The starting design is an antibody Fv set against a helical face of a WXG100 family type VII secretion target from Gammaproteobacteria. No experimental measurements are involved: all structures and binding effects are computational predictions. Numbering runs sequentially along each chain and follows no antibody scheme.

Target: MNKLNNITLTEYDFRQLNLMKETLGAYVENKIPLNVLIDRLRDLLDCLQDVNNEWKEQFYEHWLSLEQVYAVALDRNEPQSQYESYINDSVKGMDSLLGL

Starting design: VH: EVQLQESGPSLVKPSQTLSLTCSVTGDSVTSDNWSWIRKFPGNKLEYMGYIFGNGLTYYHPSLKSRISITRDTSKNQYYLQLNSVTTEDTATYYCASTFSGVWGAGTTVTVSS VL: DIVLTQSPATLSVTPGDSVSLSCRASQSVSKLLHWYQQKSHESPRLLIKYATSRASGIPSRFSGSGSGTDFTLSINSVETEDFGMYFCQQLYNGTITFGGGTKLEIK

A model of the two together, with the target as the first chain:
Amino acid sequence: MNKLNNITLTEYDFRQLNLMKETLGAYVENKIPLNVLIDRLRDLLDCLQDVNNEWKEQFYEHWLSLEQVYAVALDRNEPQSQYESYINDSVKGMDSLLGL
Amino acid sequence: EVQLQESGPSLVKPSQTLSLTCSVTGDSVTSDNWSWIRKFPGNKLEYMGYIFGNGLTYYHPSLKSRISITRDTSKNQYYLQLNSVTTEDTATYYCASTFSGVWGAGTTVTVSS
Amino acid sequence: DIVLTQSPATLSVTPGDSVSLSCRASQSVSKLLHWYQQKSHESPRLLIKYATSRASGIPSRFSGSGSGTDFTLSINSVETEDFGMYFCQQLYNGTITFGGGTKLEIK
């Protein structure tokens, strides 16, 4: 596991990582839909400046898995609830990486 | 280290089903998303579809009516079935891991009478 | 589908030259773009992950840049083993696509 709390973060990156955590929490609390979660996390991740590449790549793997599940649900015209266990796996992986 | 190896027939007749196997070593078939990709004569690559580590599948829309990707976690293998093949399905077929970016060596399949 | 357009189609160079290969996406793919090298009779080899990150074991003369729609693979001081095909791949959505390739050949 890449441990962000063992490296020096810029104030900007720290704020961006906290926004990512808040966005993930908002999804878990049903305050935003899945497509908004996907889009916001990608945008916030793209803005990170000094977070190491290994951490970002691990985050991208979880994000990509989430995007792919969403794409499958749309392609099949099926409710998101049928894919909840797949979504939760990705969300847990991202939450773990964000353990600030 | 992840390694992938394709196996199956090199010649298939039109209208038959193409069946290929990918054997995965160095990683569990449950730990990545696993894809089938083909390279046509003329070097065009087409992403055919993938199976998630948890078994969910996605298929390219142009193949959706005749493709199936399955897996056997006990053998650490995943499979391609392509039904109703035509000469246009002649290609080199690769299995590949999505996240690690490792590809098998490829297997050339010719569809001919 | 997201279309990836690679240019030039063929790039003829002398070993020691530095080159840049272009991949342009029809819509933003963020940084979700990989670069592969494929030599004759070999499987594709991952060079660059997520637009900018060199894969394990890839020489430092290879580098990637870009985000959104415009991406570049750079090879500083081309070596004889570098000749072959180069493909970009996008992973932005569930319909993963590839570019048409750039052939890097000896002048």

The heavy chain's CDR-H2 covers the target from Q68 to Y86, with heavy K64 forming a salt bridge to target D75. From CDR-H3, heavy F99 rests against target E61 and L64. The light chain meets target E57, Y60, W63 and L64 and reaches across to R42 and D46. Each variant is built on the reference, the best design so far, and compared with it.

Heavy F99G with light I96S seems, in the prediction, to hurt binding badly. Heavy F99 lies against target E61 and L64, whereas light I96 only grazes target Q68. The variant has no reliable placement. Losing the ring is the likelier cause, though the mutations are not separated.

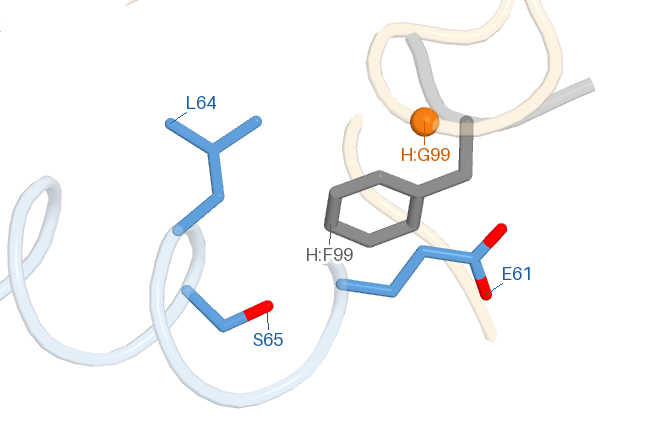
Heavy F99G beside target E61, L64 and S65, with the old side chain gray, the new one orange and target residues blue. These views use one predicted model apiece and draw its polar contacts as dashes; a bond that most other predictions lack is treated as absent in the text.

With heavy F52H and light Y50V, the binder is expected to bind far less avidly than the reference. Heavy F52 covers target Q68 and V69, and light Y50 covers target E57 and Y60. No dependable binding geometry emerges, perhaps because histidine is more polar and valine much shorter than the residues they replace.

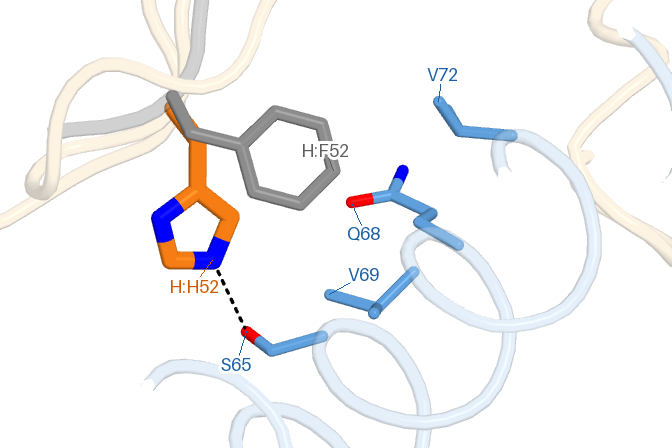
Heavy F52H with target S65, Q68, V69 and V72.

With light S53N and light N93G, the modelled interaction gains strength. The longer amide at light 53 keeps serine's hydrogen bond to target E57 and also touches and hydrogen-bonds to target N53. Light 93 brushes target E67 before and after, but the backbone of light G94 now bonds to E67, possibly helped by a more flexible loop. Heavy Y58 also reaches target A71. Both mutations enter the reference.

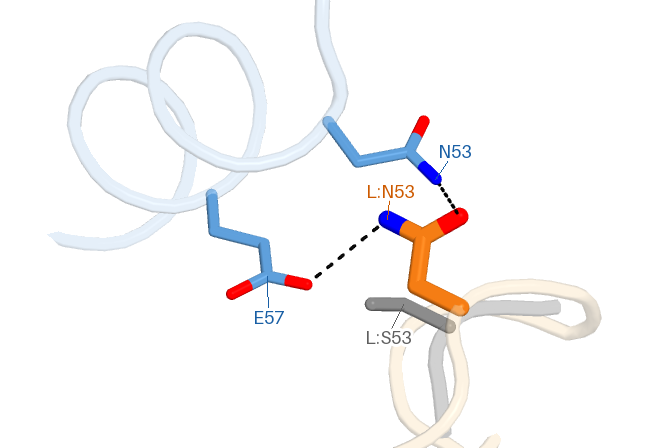
Light S53N with target N53 and E57.

Heavy G53L and heavy Y58L may leave the binder about equally potent, by prediction. Heavy 53 makes no consistent contact either way. At heavy 58, leucine trades tyrosine's contact with target A71 for D75 and keeps V72, while light K31 comes against target D46. The ring appears dispensable here, but the reference stands.

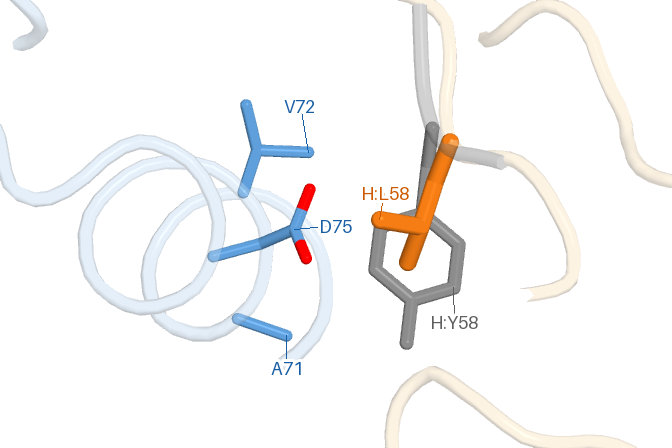
Heavy Y58L with target A71, V72 and D75.

Heavy L56E with heavy F99N is predicted to hurt binding severely. In the reference, heavy L56 nestles among target V69, V72, Y83 and Y86, a hydrophobic patch where a carboxylate would be costly to bury. Asparagine also removes the ring over target L64. The variant cannot be placed with confidence, and either mutation could be responsible.

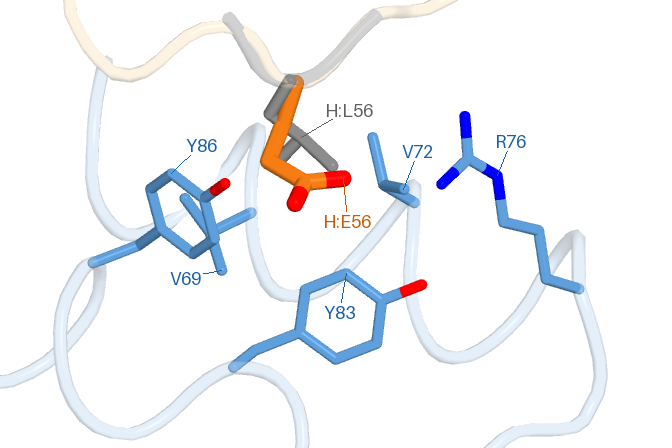
Heavy L56E, laid onto the earlier design's pose, with target V69, V72, R76, Y83 and Y86.

The binder with heavy L56Y and light S30D should, as modelled, bind much less avidly. Tyrosine may be too bulky for the patch leucine fills. Light S30 touches target R42 and hydrogen-bonds to target D46, so aspartate there would set one acid beside another. Both explanations are tentative, since the variant's placement is uncertain.

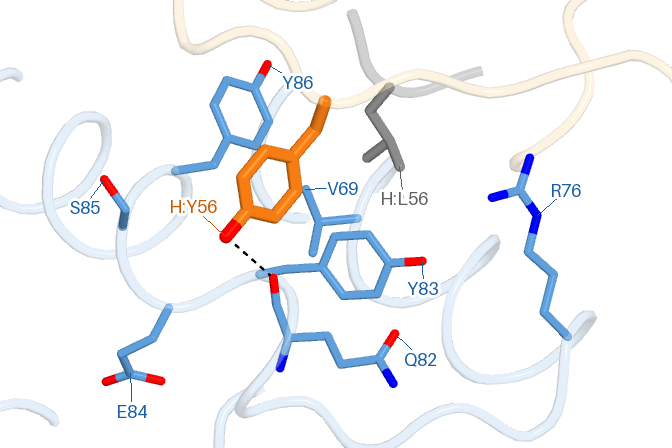
Heavy L56Y with target V69, R76, Q82, Y83, E84, S85 and Y86.

With light L32A and light Y50K, the computed interaction loses much of its strength. Light L32 meets target Y60 and W63, and light Y50 spans target E57, Y60 and L64. Both mutations thin the cover over Y60, and no trustworthy arrangement results. Any attraction between lysine and E57 apparently fails to compensate.

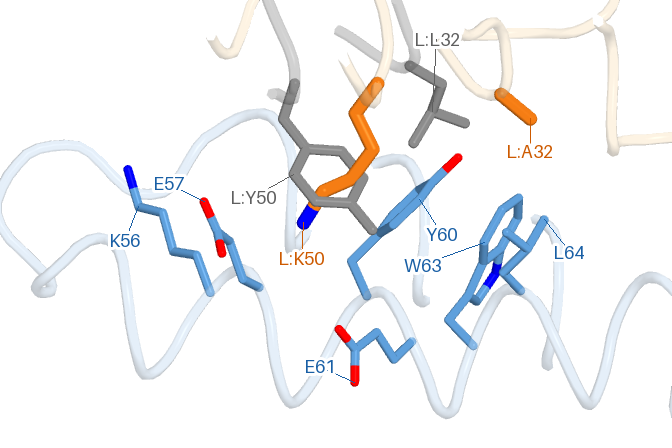
Light Y50K and L32A with target K56, E57, Y60, E61, W63 and L64.

Heavy Y50H and heavy F52Y are predicted to make the binder less potent. Histidine only skims target Q68, which heavy Y50 presses against. Tyrosine at heavy 52 stays on Q68 and hydrogen-bonds to its backbone, but gives up target V69. The light G94 bond to target E67 also goes. The new hydrogen bond seems not to repay these losses.

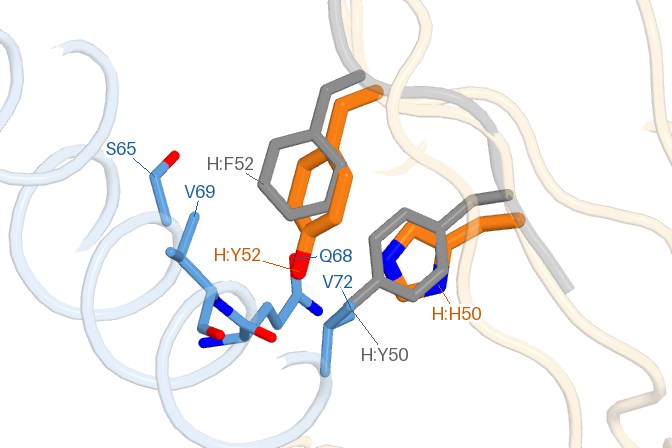
Heavy F52Y and Y50H with target S65, Q68, V69 and V72.

Heavy F99S with light L91H appears to damage predicted binding greatly. Both original side chains lie against target L64, and both replacements are more polar. The variant finds no convincing fit, consistent with L64 needing nonpolar neighbors.

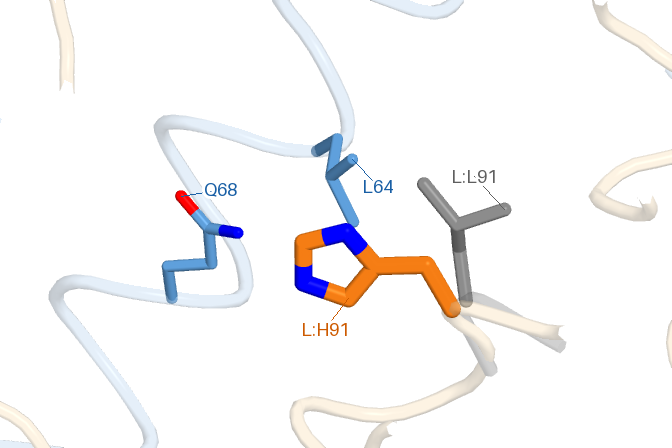
Light L91H with target L64 and Q68.

With heavy N54E and heavy Y58L, the binder is expected to bind more avidly than the reference. Heavy 54 stays against target Y86 and adds a hydrogen bond to it through its own backbone, so the charge need not be what matters. Leucine at heavy 58 keeps target A71 and V72 and adds D75. The earlier tie involving Y58L hints that N54E contributes, but neither is tested alone. Both are carried forward.

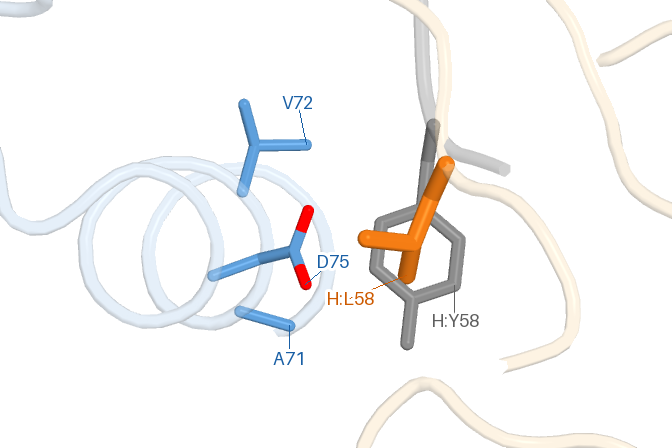
Heavy Y58L with target A71, V72 and D75.

With heavy F99D and light Y50F, the modelled interaction weakens sharply. Aspartate loses hold of target E61 and L64, plausibly repelled by E61. Phenylalanine keeps tyrosine's contacts with target E57, Y60 and L64 and adds E61, which points toward F99D as the problem. Elsewhere, heavy F52 leaves target V69, hydrogen bonds from light N53 to target E57 and light G93 to target E67 disappear, and light K31 nears the like-charged target K56.

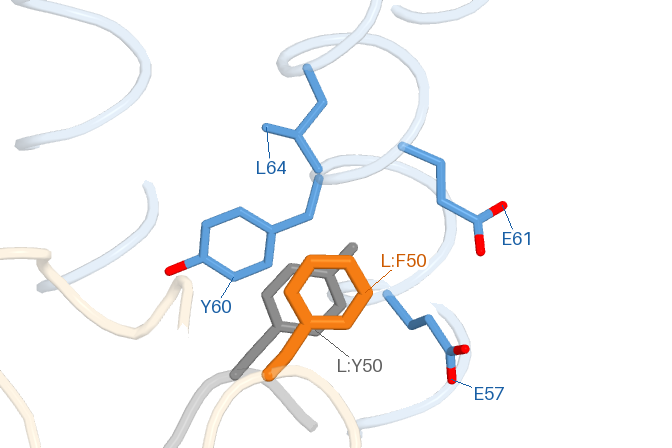
Light Y50F with target E57, Y60, E61 and L64.

Heavy E54S and heavy L58K may render the binder far less potent, according to the prediction. Serine still touches target Y86, but the backbone hydrogen bond is gone. Lysine keeps only target V72, losing A71 and D75, and forms no salt bridge with that aspartate. Light K49 also loses its close fit against target E57. A nearby acid seems insufficient reason to replace a hydrophobic contact.

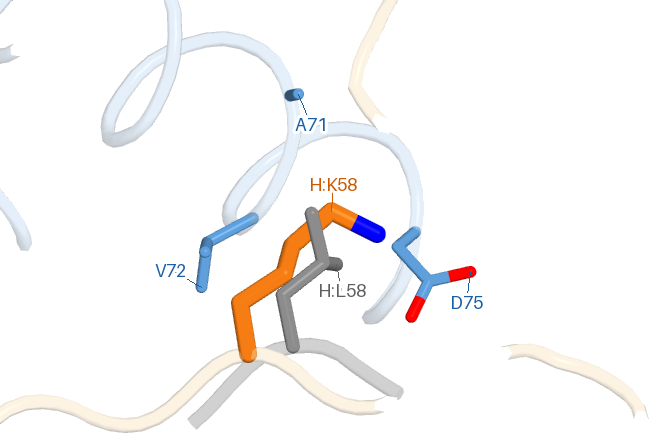
Heavy L58K with target A71, V72 and D75.

Heavy T57D with heavy F99R seems to hurt predicted binding. Aspartate exchanges threonine's backbone and side-chain hydrogen bonds to target R76 for a salt bridge. Arginine pairs with target E61 but abandons L64. Light K31 approaches target K56, and light K49 sits less snugly against target E57. The drop is milder than with the other heavy 99 variants, yet the new salt bridges apparently do not offset what is lost.

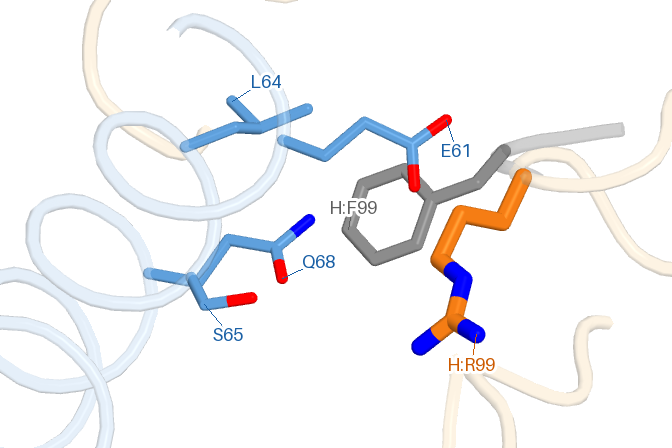
Heavy F99R with target E61, L64, S65 and Q68.

The binder with heavy F99E and light Y50W should bind far less avidly in the model. Glutamate, like aspartate, makes no lasting contact with the target. Tryptophan keeps target E57 and Y60 but misses L64, as does light L32, leaving that leucine poorly covered. Heavy F52 also slips off target V69, and light K49 loosens against target E57.

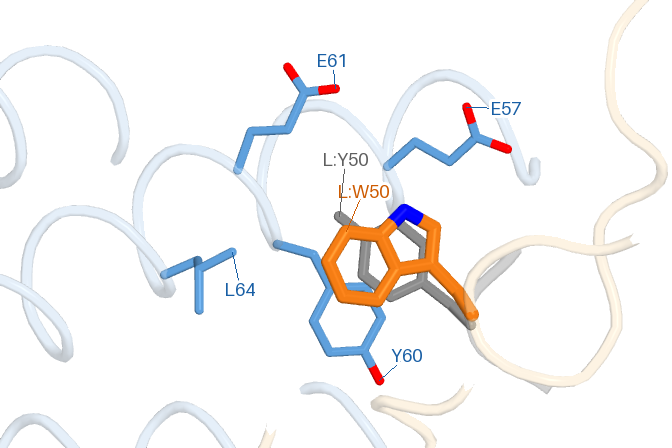
Light Y50W with target E57, Y60, E61 and L64.

With heavy G53S and light Y50G, the predicted interaction loses a great deal of strength. Heavy G53 only brushes target Y86, while light Y50G deletes the side chain spanning target E57, Y60 and L64. No reliable complex emerges. The missing ring is the likelier cause, since heavy 53 accepts even leucine in an earlier variant.

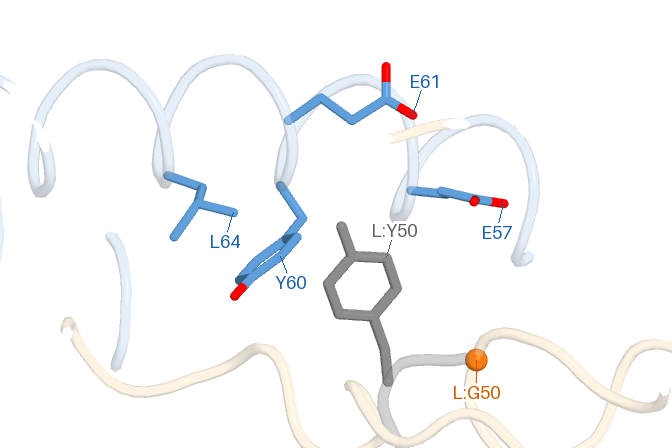
Light Y50G with target E57, Y60, E61 and L64.

Light Y92H and light I96F are predicted to make the binder more potent. Histidine gives up tyrosine's hydrogen bond and close contact with target R42, merely grazing R42 and E67. Phenylalanine just reaches target Q68, where isoleucine has no consistent contact. Light K31 gains contact with target D46, while light L32 loses target L64. These contacts do not explain the improvement. Both mutations are kept.

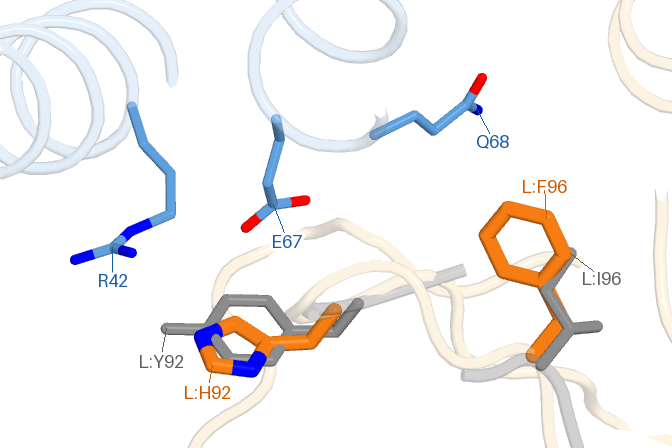
Light Y92H and I96F with target R42, E67 and Q68.

The best design carries heavy N54E and Y58L with light S53N, N93G, Y92H and I96F. It is predicted to bind far better than the start, with a confidently modelled interface.

Final design: VH: EVQLQESGPSLVKPSQTLSLTCSVTGDSVTSDNWSWIRKFPGNKLEYMGYIFGEGLTLYHPSLKSRISITRDTSKNQYYLQLNSVTTEDTATYYCASTFSGVWGAGTTVTVSS VL: DIVLTQSPATLSVTPGDSVSLSCRASQSVSKLLHWYQQKSHESPRLLIKYATNRASGIPSRFSGSGSGTDFTLSINSVETEDFGMYFCQQLHGGTFTFGGGTKLEIK

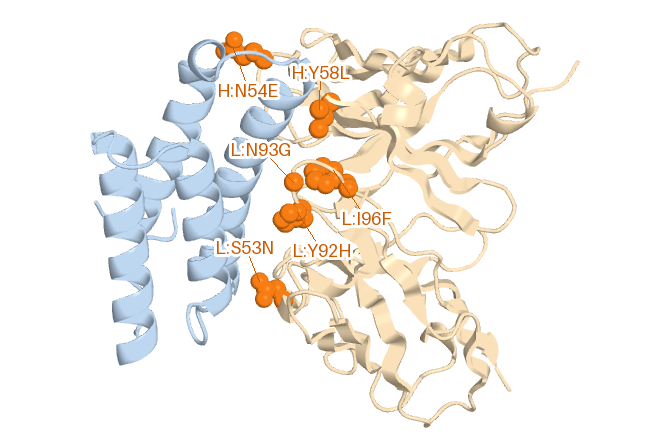
The whole final complex, with the target pale blue, the binder pale orange and side chains that differ from the start as orange spheres.

Because mutations always come in pairs, the preferences at single positions remain inferences. The predictions favor aromatic and nonpolar cover over target Y60, W63 and L64, supplied by heavy F99 and light Y50, L32 and L91. Every variant replacing heavy F99 or light Y50 fares worse, although light Y50F retains its contacts. Along target Q68 to Y86, they favor rings at heavy 50 and 52, leucine at heavy 56, and leucine or tyrosine at heavy 58.

Around this core, the favored designs make polar contacts: heavy N33 with target Q68, heavy T57 with R76, heavy K64 with D75, light S30 with D46, and light K49 with E57. The improvements come with asparagine at light 53, glycine at light 93, glutamate at heavy 54, and histidine and phenylalanine at light 92 and 96. The predictions argue against shrinking the central rings, placing acids beside target E61 or D46, and trading hydrophobic contact for charge, even where a salt bridge forms.